The target is a small transcriptional antiterminator from the Shewanellaceae, or possibly one domain of it. The site in question consists mostly of beta strands, edged by loops and a bit of helix, and the binder is a nanobody. Every structure and outcome here comes from computation, and none from an experiment.

Target sequence: MMTPYQPISCSLYDQIELACIKGKTIKIELLDGSEITAVPKTTETHSDKNEYLVLTNAEQEVSIRLDLIAMLHFCL

Starting nanobody: QVQLVESGGGLVQAGGSLRLSCAASGRSISSYNMAWFRQAPGKEREFVAAVSKNGLVTYADSVKGRFTISRDNAKNTVFLQMNSLKPEDTAVYYCAAALSGLLPRRVDEIDYWGQGTQVTVSS

Predicted complex (target, then binder):
Amino acid sequence: MMTPYQPISCSLYDQIELACIKGKTIKIELLDGSEITAVPKTTETHSDKNEYLVLTNAEQEVSIRLDLIAMLHFCL
Amino acid sequence: QVQLVESGGGLVQAGGSLRLSCAASGRSISSYNMAWFRQAPGKEREFVAAVSKNGLVTYADSVKGRFTISRDNAKNTVFLQMNSLKPEDTAVYYCAAALSGLLPRRVDEIDYWGQGTQVTVSS
Repeated sequence: MMTPYQPISCSLYDQIELACIKGKTIKIELLDGSEITAVPKTTETHSDKNEYLVLTNAEQEVSIRLDLIAMLHFCL
Repeated sequence: QVQLVESGGGLVQAGGSLRLSCAASGRSISSYNMAWFRQAPGKEREFVAAVSKNGLVTYADSVKGRFTISRDNAKNTVFLQMNSLKPEDTAVYYCAAALSGLLPRRVDEIDYWGQGTQVTVSS
């Protein structure tokens, strides 16, 4: 099982919302230390009732559970 | 190499739910991007859902909003929660693992396959 979903900080949530509004390519650092470069689009709740960030990466739409995100980097 | 064994398939009424499991052995799935594919009679194997080793997910348009893929690296298991099932979801469902790339969507990106589990959705 993936770890139970943990609510993220209000600060990180605000940054995610801002990133979706700006719509520019960002770097997303995950809790496991890996990084993804993508354009954030919106947040969604999936049928598992967890909240996800929807991204575009190389023309592919992908999503990541919010509580796997450690940090956003707005400059590449 | 990794061995993949699917379970949880069966017969279900339209509108119902099933949860598929894919138990992996031989290697930890932490090293693999994981996916589910399906094959209906007379059709080619088609992509259903994928989860990368770092937790990105993607879905085929036909299942988006109804299916959820997840992985549990500690149990070495991948799941597919299938809700609001339709007769057109009837197929053999295959667990799949890929070593390279990020989110496998094509059959030729897959390195290891399970043997499949039958899902039949009656109207």

Residues are numbered sequentially along each chain, not by an antibody scheme. The nanobody's CDR2 loop lies along a target strand, with CDR3 and the framework also making contact. Each mutant is built from and compared with the reference, the best design so far.

What happens with N54->H and L103->V together? In CDR2, N54 touches target L30 and hydrogen bonds to S34, while L103 in CDR3 rests on target V62. Predicted binding is greatly improved, and this mutant becomes the reference. H54 hydrogen bonds to target D32 and leans on S34, and V103 adds a backbone hydrogen bond to target Q60. Either substitution could be responsible.

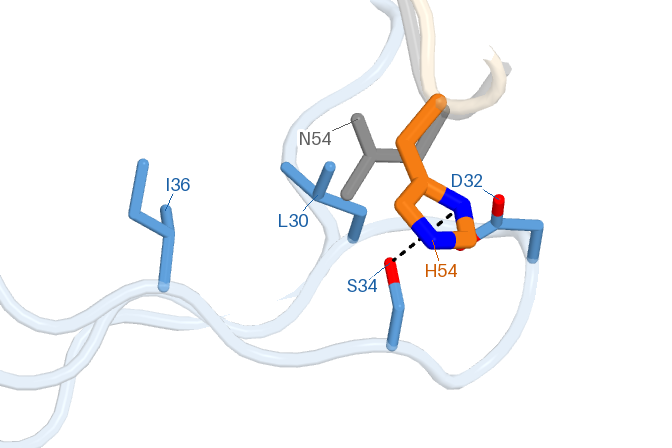
N54->H near target L30, D32 and S34, with the old side chain gray, the new one orange and target residues blue. Only one of the repeated predictions is pictured each time, with dashes for its possible hydrogen bonds; the text goes by what most predictions agree on, which may be fewer bonds.

How does T58->P fare? T58, in CDR2, hydrogen bonds to the backbone of target E61. The substitution is predicted to be severely damaging, and no reliable complex emerges. Proline has neither a hydroxyl nor a backbone NH, so it probably cannot keep that bond.

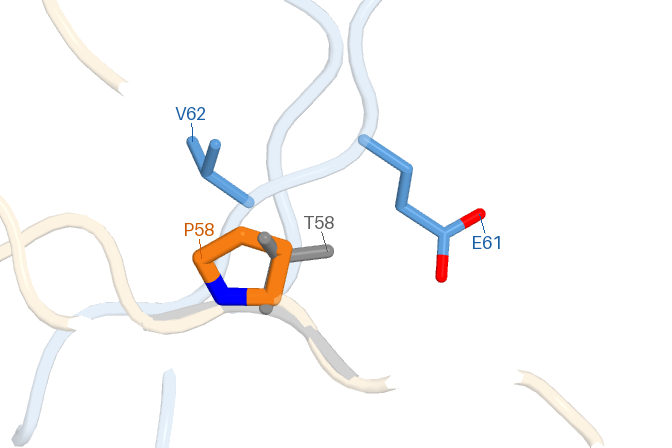
T58->P, overlaid on the earlier design's pose, with target E61 and V62.

What about G55->L with T58->H? G55, also in CDR2, only grazes target S63, I64 and L68, and T58 has its bond to E61. Predicted binding is sharply reduced. The new leucine reaches target M1 and L68, and H58 still bonds to E61, so the contacts do not explain the loss.

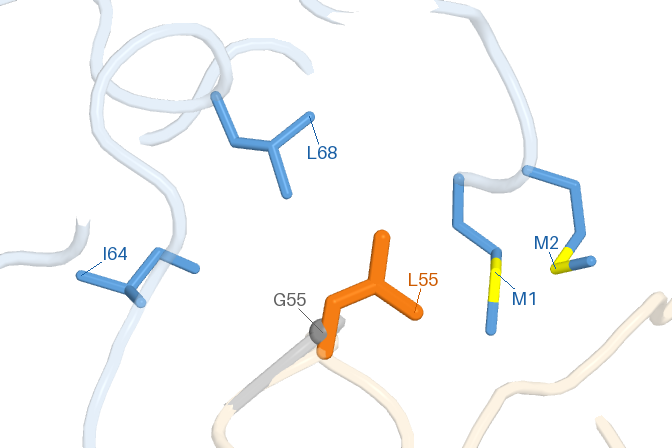
G55->L with target M1, M2, I64 and L68.

And G55->Y on its own? With no side chain, the glycine makes little contact with target L68. This substitution is predicted to be advantageous and joins the reference. Y55 lies against target M2 and L68, although framework R71 loses a backbone hydrogen bond to M2. The ring likely covers greasy surface that glycine leaves open.

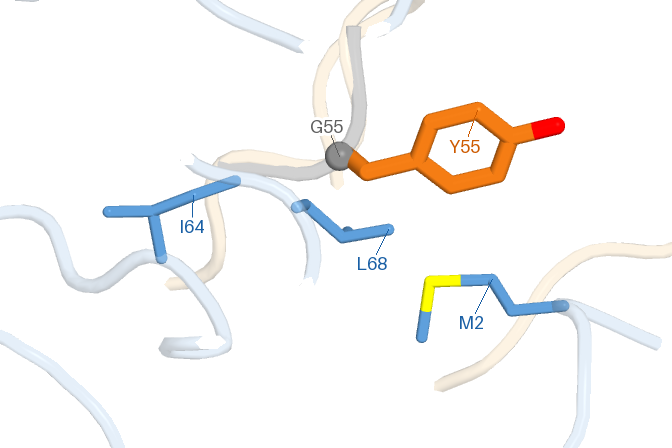
G55->Y with target M2, I64 and L68.

What does V103->E do? The valine sits on target V62, and its backbone bonds to Q60. Predicted binding is much reduced. E103 still touches V62, but the bond is gone, and a charge is probably a poor match for this nonpolar neighbor.

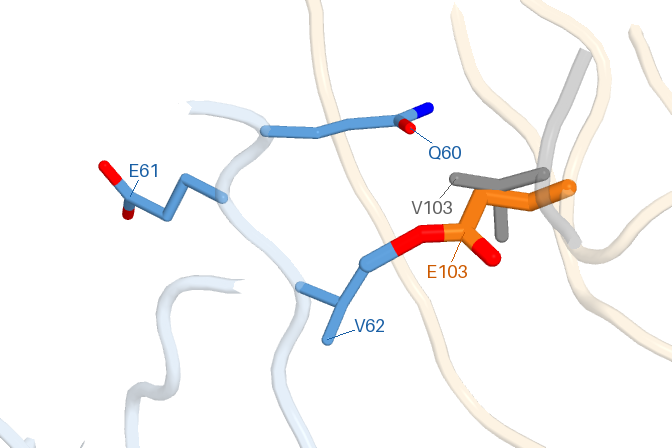
V103->E with target Q60, E61 and V62.

What comes of T58->R? Again the substitution replaces the threonine bonded to target E61. It is predicted to be damaging. R58 merely brushes target Q60 and E61, and a new contact between nanobody Y59 and target H46 does not compensate. Arginine may be too long and flexible to stand in for threonine, even beside an acidic residue.

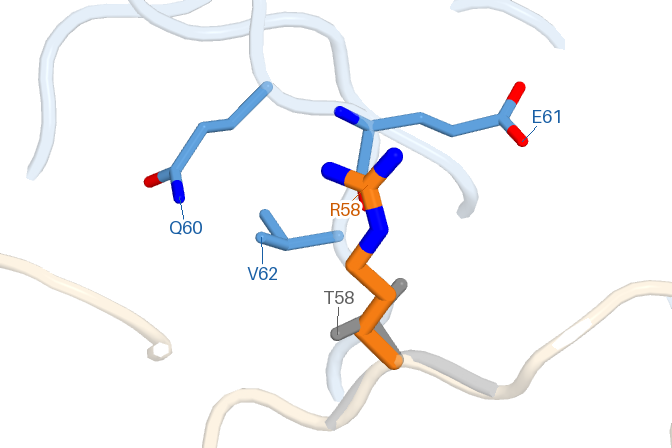
T58->R with target Q60, E61 and V62.

How do H54->F and R105->L behave as a pair? H54 engages target D32 and S34, while R105 in CDR3 now hardly reaches target Q60. Predicted binding is strongly reduced, with no dependable pose. Phenylalanine cannot hydrogen bond to D32, a plausible cause, though R105->L may share the blame.

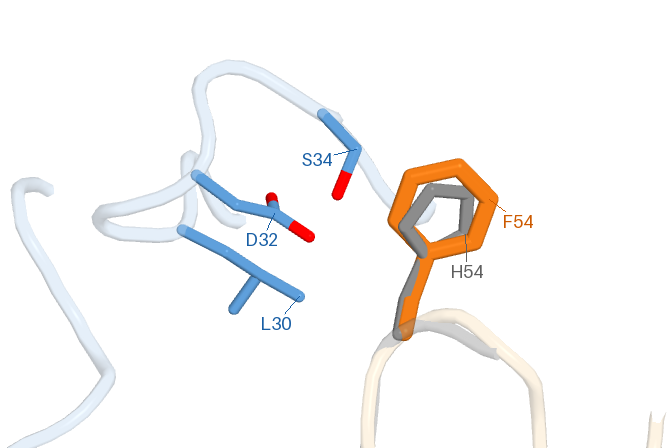
H54->F, overlaid on the earlier design's pose, with target L30, D32 and S34.

What if V57->W is combined with Y59->K? In CDR2, V57 nestles against target Y52 and S63 and pairs with S63 backbone to backbone, while Y59 skims target H46. The combination is predicted to be highly damaging, and the nanobody cannot be placed with confidence. Tryptophan might crowd the paired backbones, but its effect cannot be separated from the lysine's.

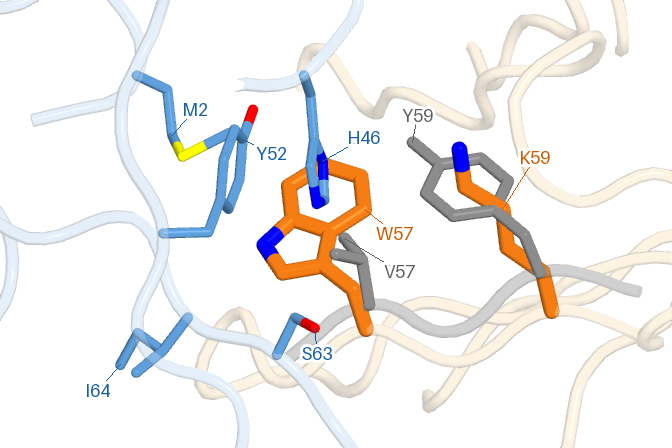
V57->W and Y59->K with target M2, H46, Y52 and S63.

What about V57->S with R105->L? These replace the valine on target Y52 and S63 and the arginine at the fringe of Q60. Predicted binding is greatly reduced, and the pose is uncertain. Serine offers less nonpolar surface than valine and favors strands less, although R105->L again clouds the reading.

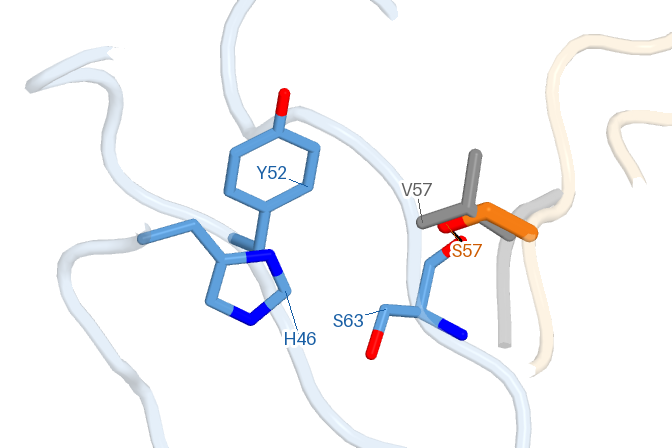
V57->S with target H46, Y52 and S63.

Where do L56->Y and V57->Y lead? L56, in CDR2, contacts the hydrophobic target residues I36, V62 and I64, next door to V57 on target Y52 and S63. The pair is predicted to be tolerated, with binding about unchanged, so the reference stays. Y56 additionally reaches target L30, and Y57 keeps the backbone pairing while touching target M2 and Y52. However, framework F67 loses a hydrogen bond to target S47, and framework T68 leaves target D48. Gains and losses may cancel.

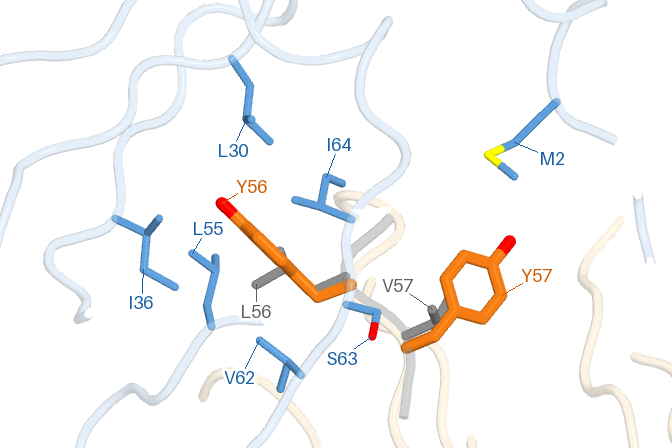
L56->Y and V57->Y with target M2, L30, I36, V62, S63 and I64.

How does a mutant with Y55->S and L102->W do? Y55 covers target M2 and L68, and L102 in CDR3 touches target I36 and N57. Predicted binding is reduced. W102 extends to target V62, but S55 scarcely meets the target. Losing the ring is a likely cost, though the tryptophan's own effect is unknown.

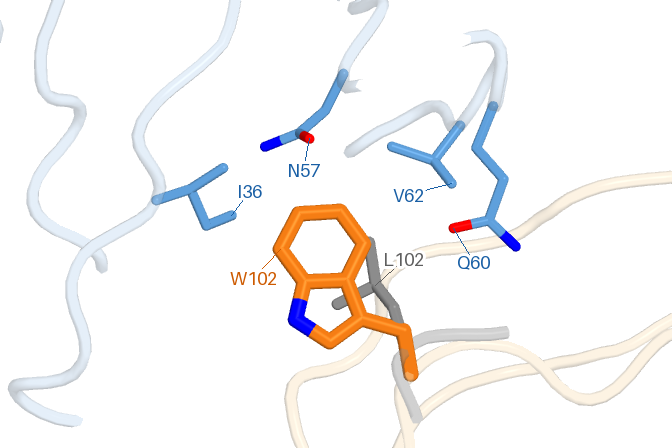
L102->W with target I36, N57, Q60 and V62.

What is the effect of V103->Y? It replaces the valine that holds target Q60 and V62. The substitution is predicted to be very damaging. Y103 touches both and hydrogen bonds to target N57, yet the backbone bond to Q60 disappears, as does the one from framework F67 to target S47. The large ring may nudge the nanobody out of position.

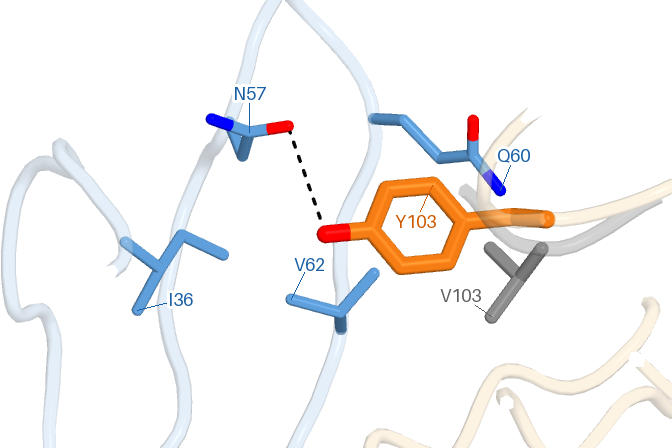
V103->Y with target I36, N57, Q60 and V62.

And Y59->K with V103->F? Y59 is marginal at target H46, whereas V103 is in close contact with Q60 and V62. Predicted binding is heavily reduced, and no trustworthy pose is found. That fits a dislike of rings at 103, but Y59->K may contribute.

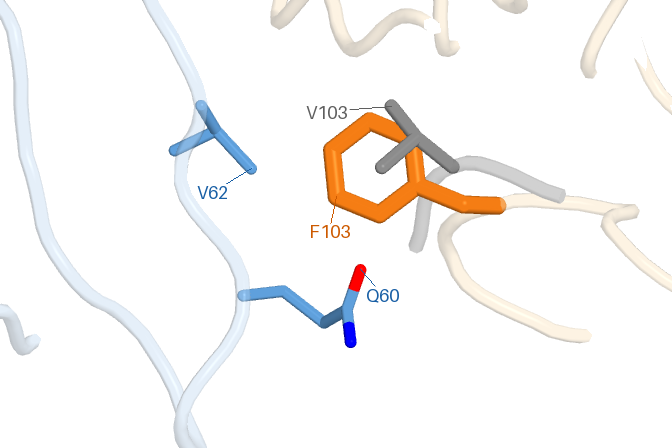
V103->F with target Q60 and V62.

What happens with V57->P? The valine supplies both packing on target Y52 and backbone pairing with S63. This substitution is predicted to be severely damaging, leaving the complex ill defined. Proline lacks the backbone NH and distorts strands, so it probably breaks the pairing.

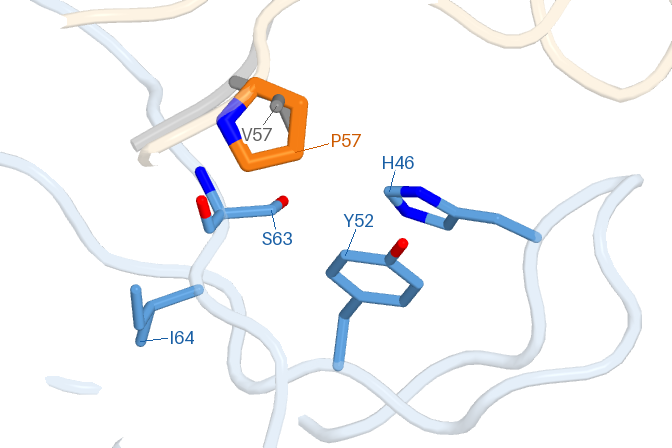
V57->P, overlaid on the earlier design's pose, with target H46, Y52 and S63.

What does the reversion H54->N show? The histidine bonds to target D32 and rests on S34. Without it, predicted binding is reduced. N54 makes only glancing contacts, suggesting that histidine's reach to D32 matters and accounts for at least part of the first mutant's gain.

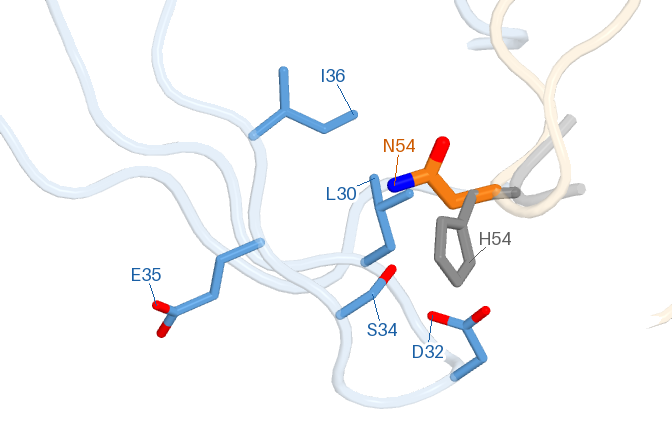
H54->N with target L30, D32, S34, E35 and I36.

How about Y55->R? The tyrosine spans target M2 and L68. The substitution is predicted to be damaging. R55 keeps only L68, and a flexible, charged chain probably covers this nonpolar patch less well than a broad ring.

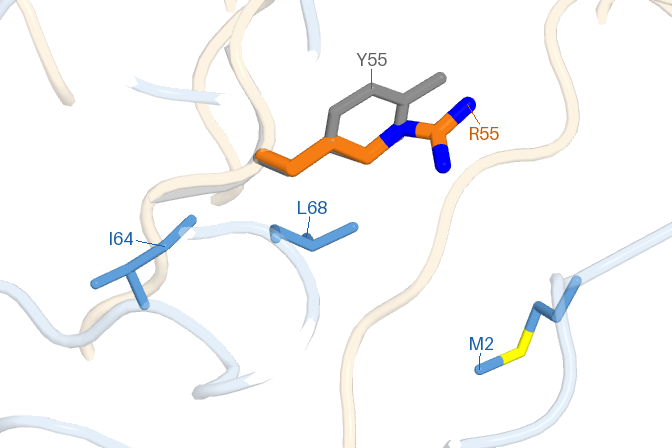
Y55->R with target M2, I64 and L68.

What do Y55->H and L56->F do together? Y55 lies on target M2 and L68, and L56 on target I36, V62 and I64. Predicted binding is reduced. F56 adds target L30 and L55 to its contacts, while H55 retains only L68. The smaller, more polar ring at nanobody position 55 may outweigh the extra packing, though neither substitution is isolated here.

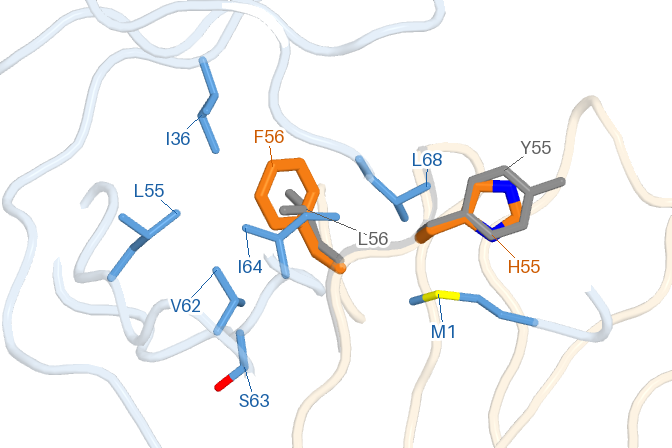
Y55->H and L56->F with target I36, L55, V62, I64 and L68.

What does L56->Y do alone? The leucine occupies the patch formed by target I36, V62 and I64. Predicted binding is improved, and the mutant becomes the reference. Y56 keeps those contacts and adds target L30 and L55, while nanobody L102 gains target V62. The ring likely fills the patch more completely, and the comparison implies that V57->Y offsets this gain when the two are combined.

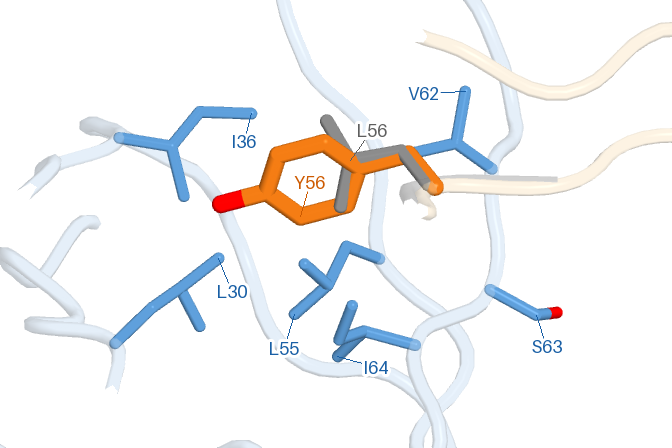
L56->Y with target L30, I36, L55, V62 and I64.

The best design overall carries N54->H, G55->Y, L56->Y and L103->V. Its modelled interface is confident, and its predicted binding is greatly improved over the start.

Final nanobody: QVQLVESGGGLVQAGGSLRLSCAASGRSISSYNMAWFRQAPGKEREFVAAVSKHYYVTYADSVKGRFTISRDNAKNTVFLQMNSLKPEDTAVYYCAAALSGLVPRRVDEIDYWGQGTQVTVSS

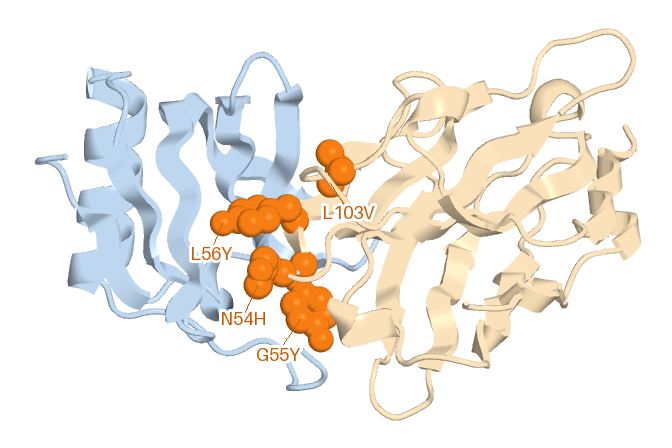
The whole final complex, with the target pale blue, the nanobody pale orange and side chains that differ from the start as orange spheres.

For this target, the predictions favor an interface built around CDR2. They favor tyrosine at nanobody position 56, over the hydrophobic patch of target L30, I36, L55, V62 and I64, and another at 55, against target L68. Histidine suits 54, where it can hydrogen bond to target D32. Valine at 57 and threonine at 58 keep the hydrogen bonds to the backbone of target S63 and E61. In CDR3, leucine at 102 and a compact valine at 103 cover target V62, with the valine's backbone bonded to Q60. Framework K64 adds a salt bridge to target E44, and F67 and T68 bond to target S47, though none of these is varied.

The predictions argue against proline at nanobody positions 57 and 58, arginine at 55 or 58, and glutamate or a bulky ring at 103. Y59->K and R105->L appear only in pairs with much reduced predicted binding, so they are suspect but unproven. Added bulk is favored where it covers nonpolar target surface and leaves the hydrogen bonds along the strand intact.